# Fitting a minibinder to the β-sheet of L-rhamnose mutarotase

An exposed β-sheet poses a double chemical problem: its edges offer backbone groups that need hydrogen-bond partners, while its face carries hydrophobic side chains that need cover. This site on L-rhamnose mutarotase, from the Terrabacteria group, presented both.

Target sequence, possibly one domain of the protein: MSVKPGYEEEYKRRHDEIWPEMLEALQRAGARNYSIFRHGTQLFAYLETDDFERMAKTLAADPVNQRWQQWMAEIMTQEIDPQTQWPPLLPEMFHMD

Starting 63-residue minibinder: SNRRVRTFVFEFDGETYVAIVIEVDGRPTAEFYAKEDEEAERLLAAEPTDDPDPNAVFLPYAI

Folding the sequences together gives this model.
Amino acid sequence: MSVKPGYEEEYKRRHDEIWPEMLEALQRAGARNYSIFRHGTQLFAYLETDDFERMAKTLAADPVNQRWQQWMAEIMTQEIDPQTQWPPLLPEMFHMD
Amino acid sequence: SNRRVRTFVFEFDGETYVAIVIEVDGRPTAEFYAKEDEEAERLLAAEPTDDPDPNAVFLPYAI
Repeated sequence: MSVKPGYEEEYKRRHDEIWPEMLEALQRAGARNYSIFRHGTQLFAYLETDDFERMAKTLAADPVNQRWQQWMAEIMTQEIDPQTQWPPLLPEMFHMD
Repeated sequence: SNRRVRTFVFEFDGETYVAIVIEVDGRPTAEFYAKEDEEAERLLAAEPTDDPDPNAVFLPYAI
């Protein structure tokens, strides 16, 4: 998954202002220490969870997450960014403890 | 400061990469390398990963 070109700062702004209920939805699903990093327009995540499959199912069924995904879809794409070189350290786009 | 190093091998756009995730005081940072990158090999030799953590997950997508 990636952010549409030109929307990198908007992606960061939306996460800086993440809905309190979306943060709660992530916590209820069991996500901890969740960080999002960007390379070009591509997005990557690191997180910790006791049961990834249960977390994924919980989020997929969560109405708040469904609304978040629908809203974020406006600035996201499945297009692959054809970056040919990776910087050593990627910008952080989001972090939740 | 408490420091942990985790390494993930992942595929992206038909290529294999290594993510080196370094936690400092519990907060992750990430450095990404192509699998055959000499710098990644040197870093992993100099800073071996801690034991695998089944609860740590790395994903090629995000919210």

The binder's fourth strand initially paired with the target backbone at Ala45 and Leu47, while its third ran along the target loop around Leu90. Binder side chains covered target Phe37, Phe44, Tyr46 and Trp86.

All structures and shifts in binding were computed, and none was checked by experiment. A script made each candidate by substituting binder residues in the best design so far, called the reference.

## 1. p.Val57Asn and p.Pro60Gln

Together, p.Val57Asn and p.Pro60Gln were predicted to weaken binding. Binder Val57 had paired with the backbone of target Leu47 and touched Leu47 and Phe52, while binder Pro60 had rested against target Phe44. Polar amides may have suited these greasy surfaces poorly, but the candidate could not be placed reliably.

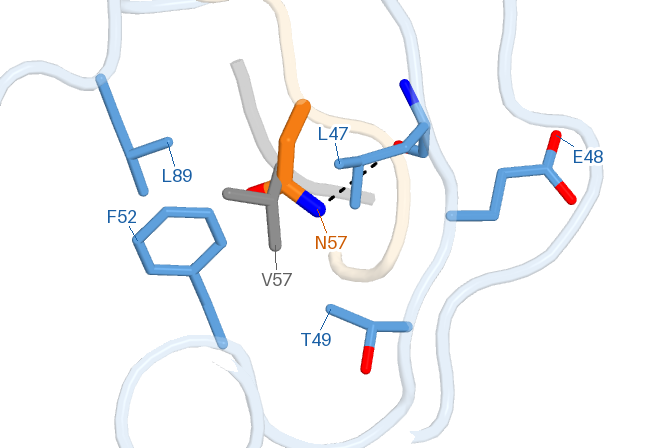
The p.Val57Asn site, with the old side chain gray, the new one orange, and target Leu47, Thr49 and Phe52 blue. In every panel, a dashed line is a polar contact in that particular model; only those that persist from model to model count as bonds in the text.

## 2. p.Phe32Asp and p.Val57Leu

With p.Phe32Asp and p.Val57Leu, predicted affinity fell sharply. Binder Phe32, on the third strand, had lain against target Phe44, Trp86 and Leu90, where burying a carboxylate would probably be costly. No dependable binding geometry emerged, and the leucine may have shared the blame.

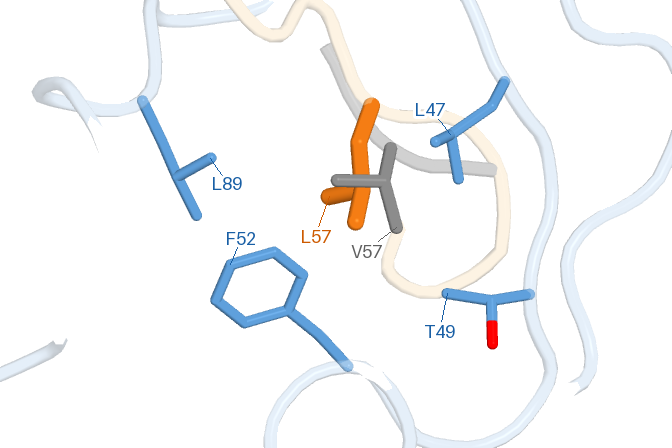
The p.Val57Leu site with target Leu47, Thr49 and Phe52.

## 3. p.Val57Met

On its own, p.Val57Met lowered predicted affinity. The new contacts were uncertain. Valine's short, β-branched side chain favors strands and may have fitted beside target Leu47 and Phe52 better than methionine, leucine or asparagine.

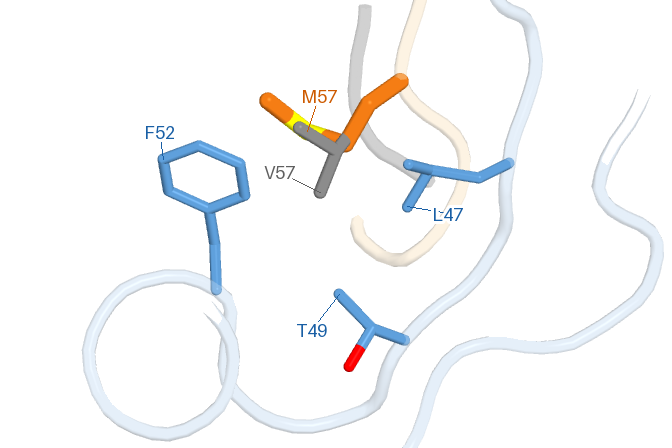
Target Leu47, Thr49 and Phe52 around p.Val57Met.

## 4. p.Leu59Phe

The substitution p.Leu59Phe was predicted to weaken binding greatly. Binder Leu59 had continued the strand pairing at target Ala45 and leaned on Phe52. A rigid ring may have been too bulky there, although the modelled complex was too uncertain to show it.

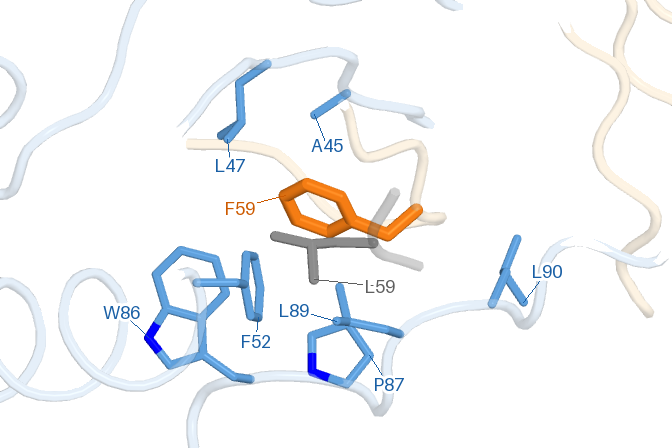
The p.Leu59Phe site with target Ala45, Leu47 and Phe52.

## 5. p.Phe32Ile

Predicted affinity rose with p.Phe32Ile, and this candidate became the reference. Isoleucine kept the contacts with target Phe44, Trp86 and Leu90, though the backbone hydrogen bond to Pro88 disappeared. Among other adjustments, binder Phe58 gained contact with target Tyr46, while binder Tyr17 lost its hydrogen bond to target Trp86. A compact hydrophobic side chain may have let its neighbors settle more favorably.

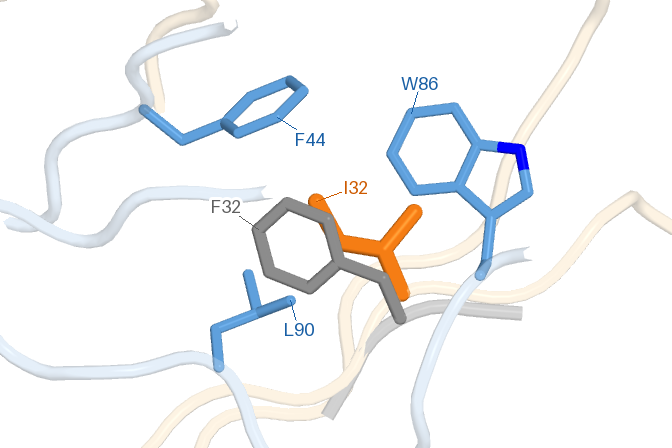
Target Phe44, Trp86 and Leu90 around p.Phe32Ile.

## 6. p.Phe12Ile and p.Phe58Thr

Combining p.Phe12Ile with p.Phe58Thr caused a large fall in predicted affinity. Binder Phe12 had touched target Gln42 and Ile80, and binder Phe58 had covered target Phe44, Ala45 and Tyr46. Losing both rings plausibly removed too much packing, but no trustworthy arrangement was obtained.

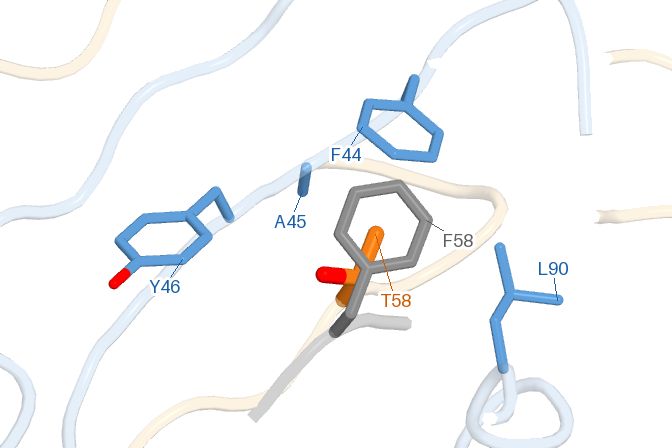
The p.Phe58Thr site with target Phe44, Ala45 and Tyr46.

## 7. p.Phe58Ile

Alone, p.Phe58Ile was predicted to weaken binding severely. Isoleucine touched target Leu90 instead of Phe44, Ala45 and Tyr46. Hydrophobicity was apparently insufficient at this fourth-strand position, where a broad, flat ring could span the target sheet.

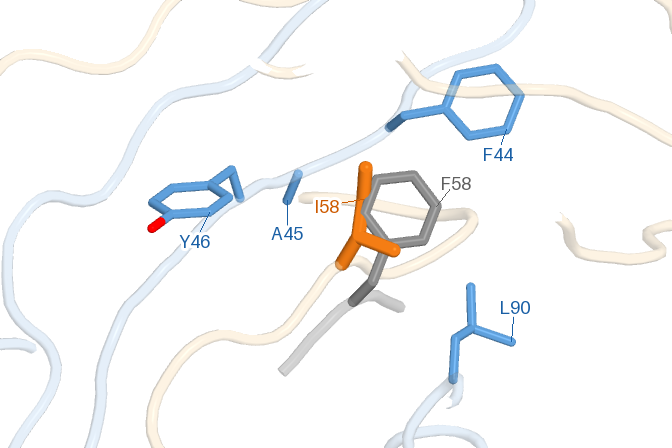
Target Phe44, Ala45, Tyr46 and Leu90 around p.Phe58Ile.

## 8. p.Tyr17Phe and p.Ala56Glu

The pair p.Tyr17Phe and p.Ala56Glu left predicted affinity about level and was not kept. Either ring at binder position 17 lay against target Trp86. Binder Glu56 added a hydrogen bond to target Tyr46 but approached the negative charge of Glu48, so gain and penalty may have cancelled.

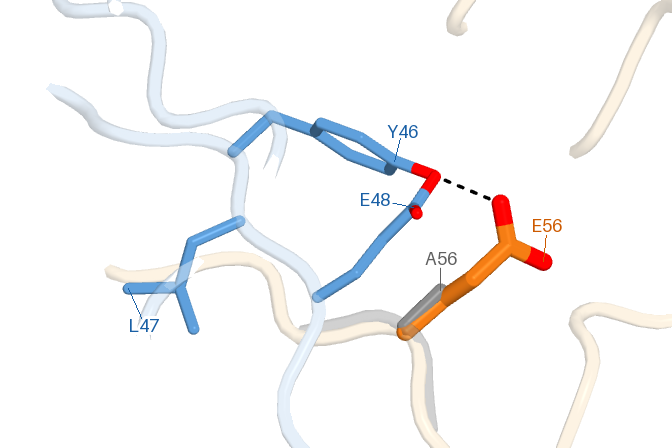
The p.Ala56Glu site with target Tyr46, Leu47 and Glu48.

## 9. p.Tyr61Trp

Predicted binding hardly moved with p.Tyr61Trp, so the reference stood. In the binder's terminal loop, tyrosine had touched target Met1 and made a backbone hydrogen bond with Leu43. Tryptophan met target Phe52 instead, apparently an even trade.

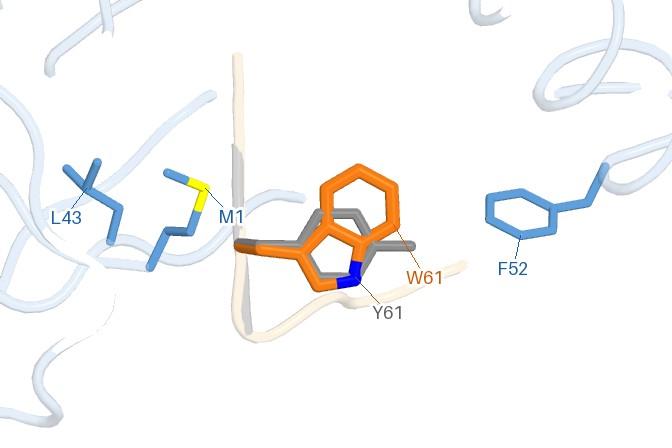
Target Met1, Leu43 and Phe52 around p.Tyr61Trp.

## 10. p.Thr29Ser

The substitution p.Thr29Ser was predicted to be roughly neutral and was not retained. Threonine had rested on target Leu89, whereas serine, a methyl group smaller, only grazed Leu89 and Phe37. That third-strand contact probably contributed little.

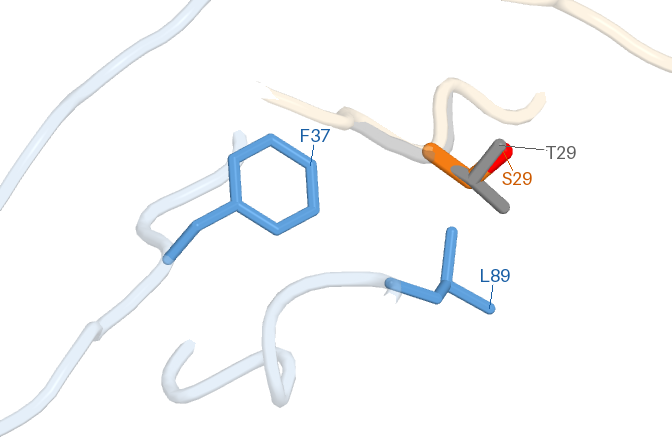
The p.Thr29Ser site with target Phe37 and Leu89.

## 11. p.Pro28Lys and p.Ile63Leu

Together, p.Pro28Lys and p.Ile63Leu were predicted to strengthen binding, and both joined p.Phe32Ile in the reference. Binder Pro28 had sat against target Asn33, Ser35 and Tyr46. Lysine hydrogen-bonded to target Asn33, Ser35 and His95, lay along Phe37 and Tyr46, and formed a salt bridge with Glu92, which binder Arg27 gave up. It also paired with the backbone of target Glu92, plausibly helped by the amide hydrogen that proline lacks.

At the binder's C-terminus, Leu63 kept contact with target Leu26 and Tyr34 and reached Leu47 and Met55, while losing backbone hydrogen bonds to Tyr11 and His15. The polar network, the wider hydrophobic contact or both could explain the gain.

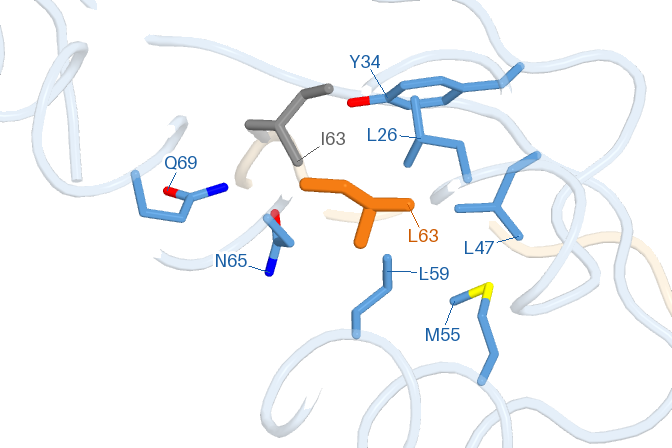
Target Leu26, Tyr34, Leu47 and Met55 around p.Ile63Leu.

## 12. p.Phe12Leu

With p.Phe12Leu, predicted affinity held steady and the reference was unchanged. Leucine, on the first strand, kept contact with target Gln42 but lost Ile80 and Trp86, suggesting that this ring was dispensable.

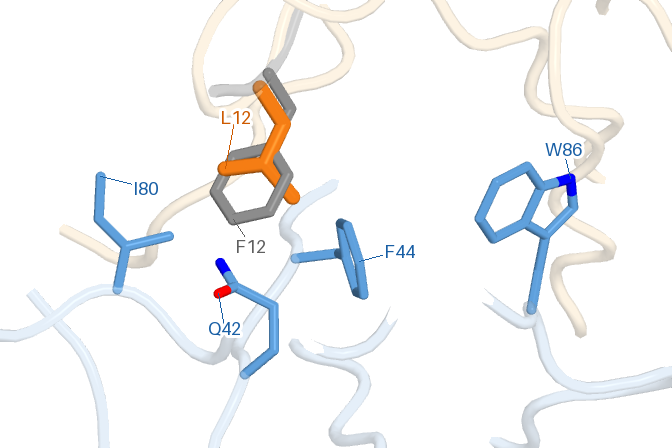
The p.Phe12Leu site with target Gln42, Ile80 and Trp86.

## 13. p.Tyr17His and p.Asp51Gly

Introducing p.Tyr17His and p.Asp51Gly made little predicted difference, and neither was carried forward. Histidine still offered target Trp86 a ring, and binder loop position 51 had no persistent target contact before or after. Binder Lys28 lost its backbone bonds to target Glu92 without evident net cost.

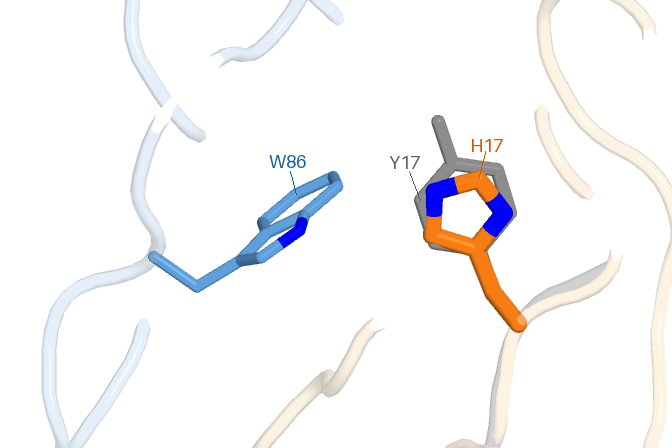
The p.Tyr17His site with target Trp86.

## 14. p.Arg4Gln and p.Phe58Ile

Predicted affinity dropped steeply with p.Arg4Gln and p.Phe58Ile. Binder position 4 lost its salt bridge to target Glu48. Binder Ile58 merely brushed target Ala45, where phenylalanine had also covered Phe37, Phe44 and Tyr46. Given candidate 7, losing the ring may have sufficed, leaving the salt bridge's value unresolved.

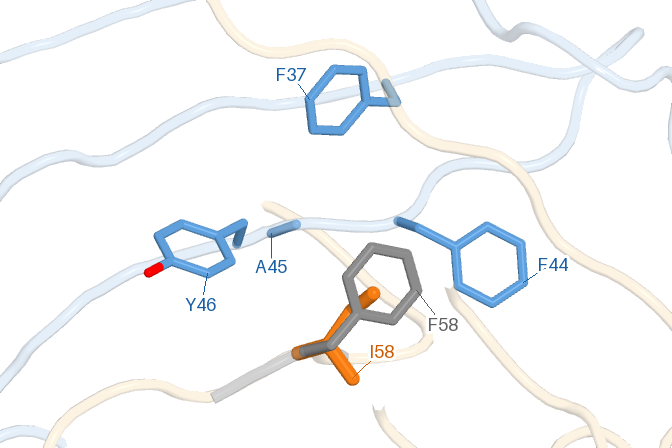
Target Phe37, Phe44, Ala45 and Tyr46 around p.Phe58Ile.

## 15. p.Ala34Pro

The substitution p.Ala34Pro left predicted binding much the same and was set aside. Proline reached target Trp86, which alanine had not, but binder Thr29 and Ile32 lost contact with target Leu89 and Leu90, respectively. These third-strand changes may have offset each other.

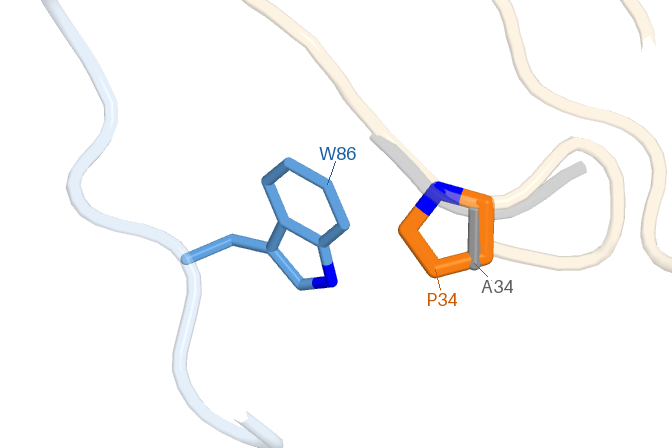
The p.Ala34Pro site with target Trp86.

## 16. p.Lys28Ile and p.Ile32Ser

The combination of p.Lys28Ile and p.Ile32Ser was predicted to weaken binding greatly. Binder Ile28 touched target Ser35, Phe37 and Tyr46 but lacked lysine's hydrogen bonds and salt bridge. Binder Ser32 left the hydrophobic patch and hydrogen-bonded to target His39, and the whole binder shifted. Either loss could have unsettled the third strand.

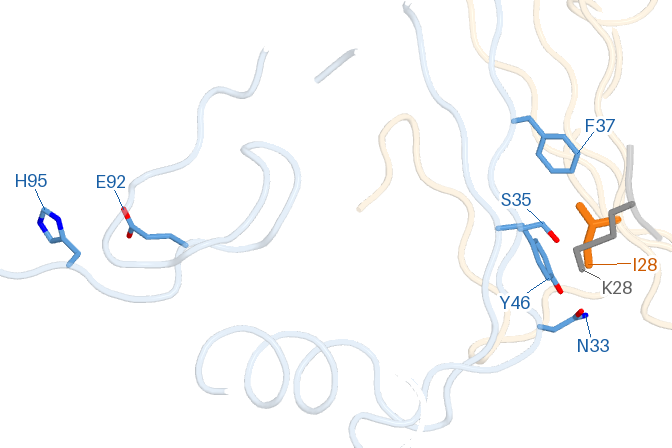
Target Asn33, Ser35, Phe37, Tyr46 and Glu92 around p.Lys28Ile.

## 17. p.Pro60Asn

With p.Pro60Asn, predicted affinity fell sharply. Local contacts did not explain this, since both residues touched target Phe44 and hydrogen-bonded through their backbone to Gln42. Proline's rigidity may have organized the loop after the fourth strand. Binder Lys28 lost backbone bonds to target Glu92, but candidate 13 had tolerated that.

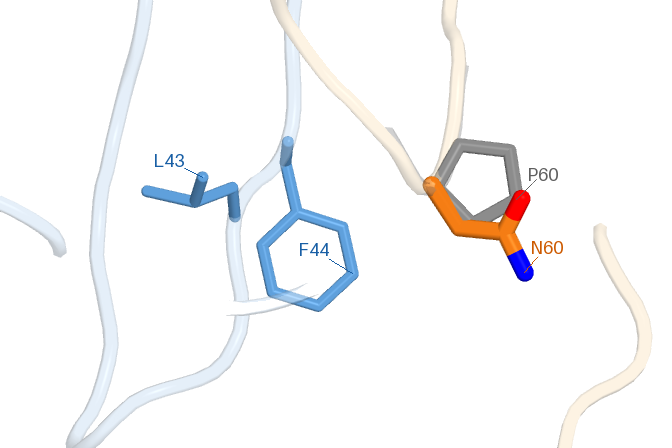
The p.Pro60Asn site with target Leu43 and Phe44.

## 18. p.Glu31Leu

Predicted affinity was essentially unchanged by p.Glu31Leu, and the reference stayed. Both side chains lay against target Pro88 and Leu89, so this third-strand contact seemed indifferent to the loss of charge.

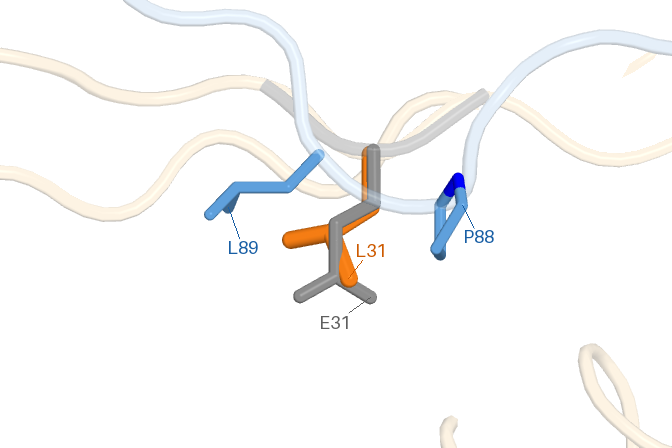
Target Pro88 and Leu89 around p.Glu31Leu.

## What the predictions favored

Candidate 11 was the best design overall. Carrying p.Pro28Lys, p.Phe32Ile and p.Ile63Leu, it had a confidently modelled interface and was predicted to bind far more strongly than the starting design.

Final sequence: SNRRVRTFVFEFDGETYVAIVIEVDGRKTAEIYAKEDEEAERLLAAEPTDDPDPNAVFLPYAL

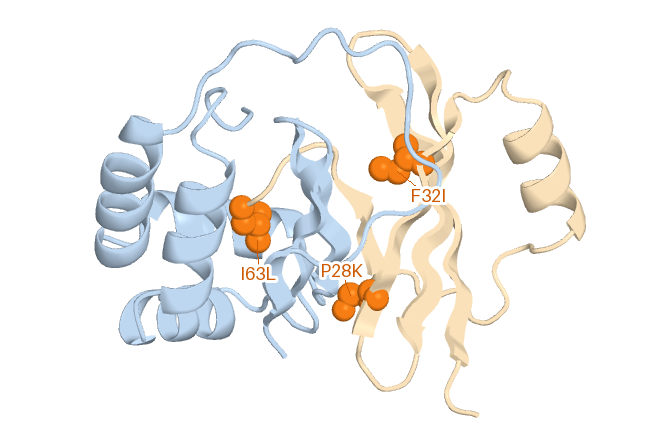
The final complex, with the target pale blue, the binder pale orange and side chains that differ from the start as orange spheres.

The predictions favored preserving the binder's fourth strand and the residue after it: compact Val57 and aliphatic Leu59 beside target Phe52, aromatic Phe58 across target Phe44 and Tyr46, and rigid Pro60. On the third strand, they preferred isoleucine to phenylalanine at position 32. They also favored, as a pair, lysine at 28 among the target's polar groups and leucine at 63 in a hydrophobic pocket. Binder positions 12, 17, 29, 31, 34, 51, 56 and 61 each tolerated a replacement without clear benefit.

The predictions argued against methionine at binder position 57, isoleucine at 58, phenylalanine at 59 and asparagine at 60. Small polar or charged residues at 32 also looked unfavorable, though they appeared only alongside other substitutions. Along the paired strand, the predictions favored matching side-chain shape to the target, since even exchanges between hydrophobic residues lowered computed affinity.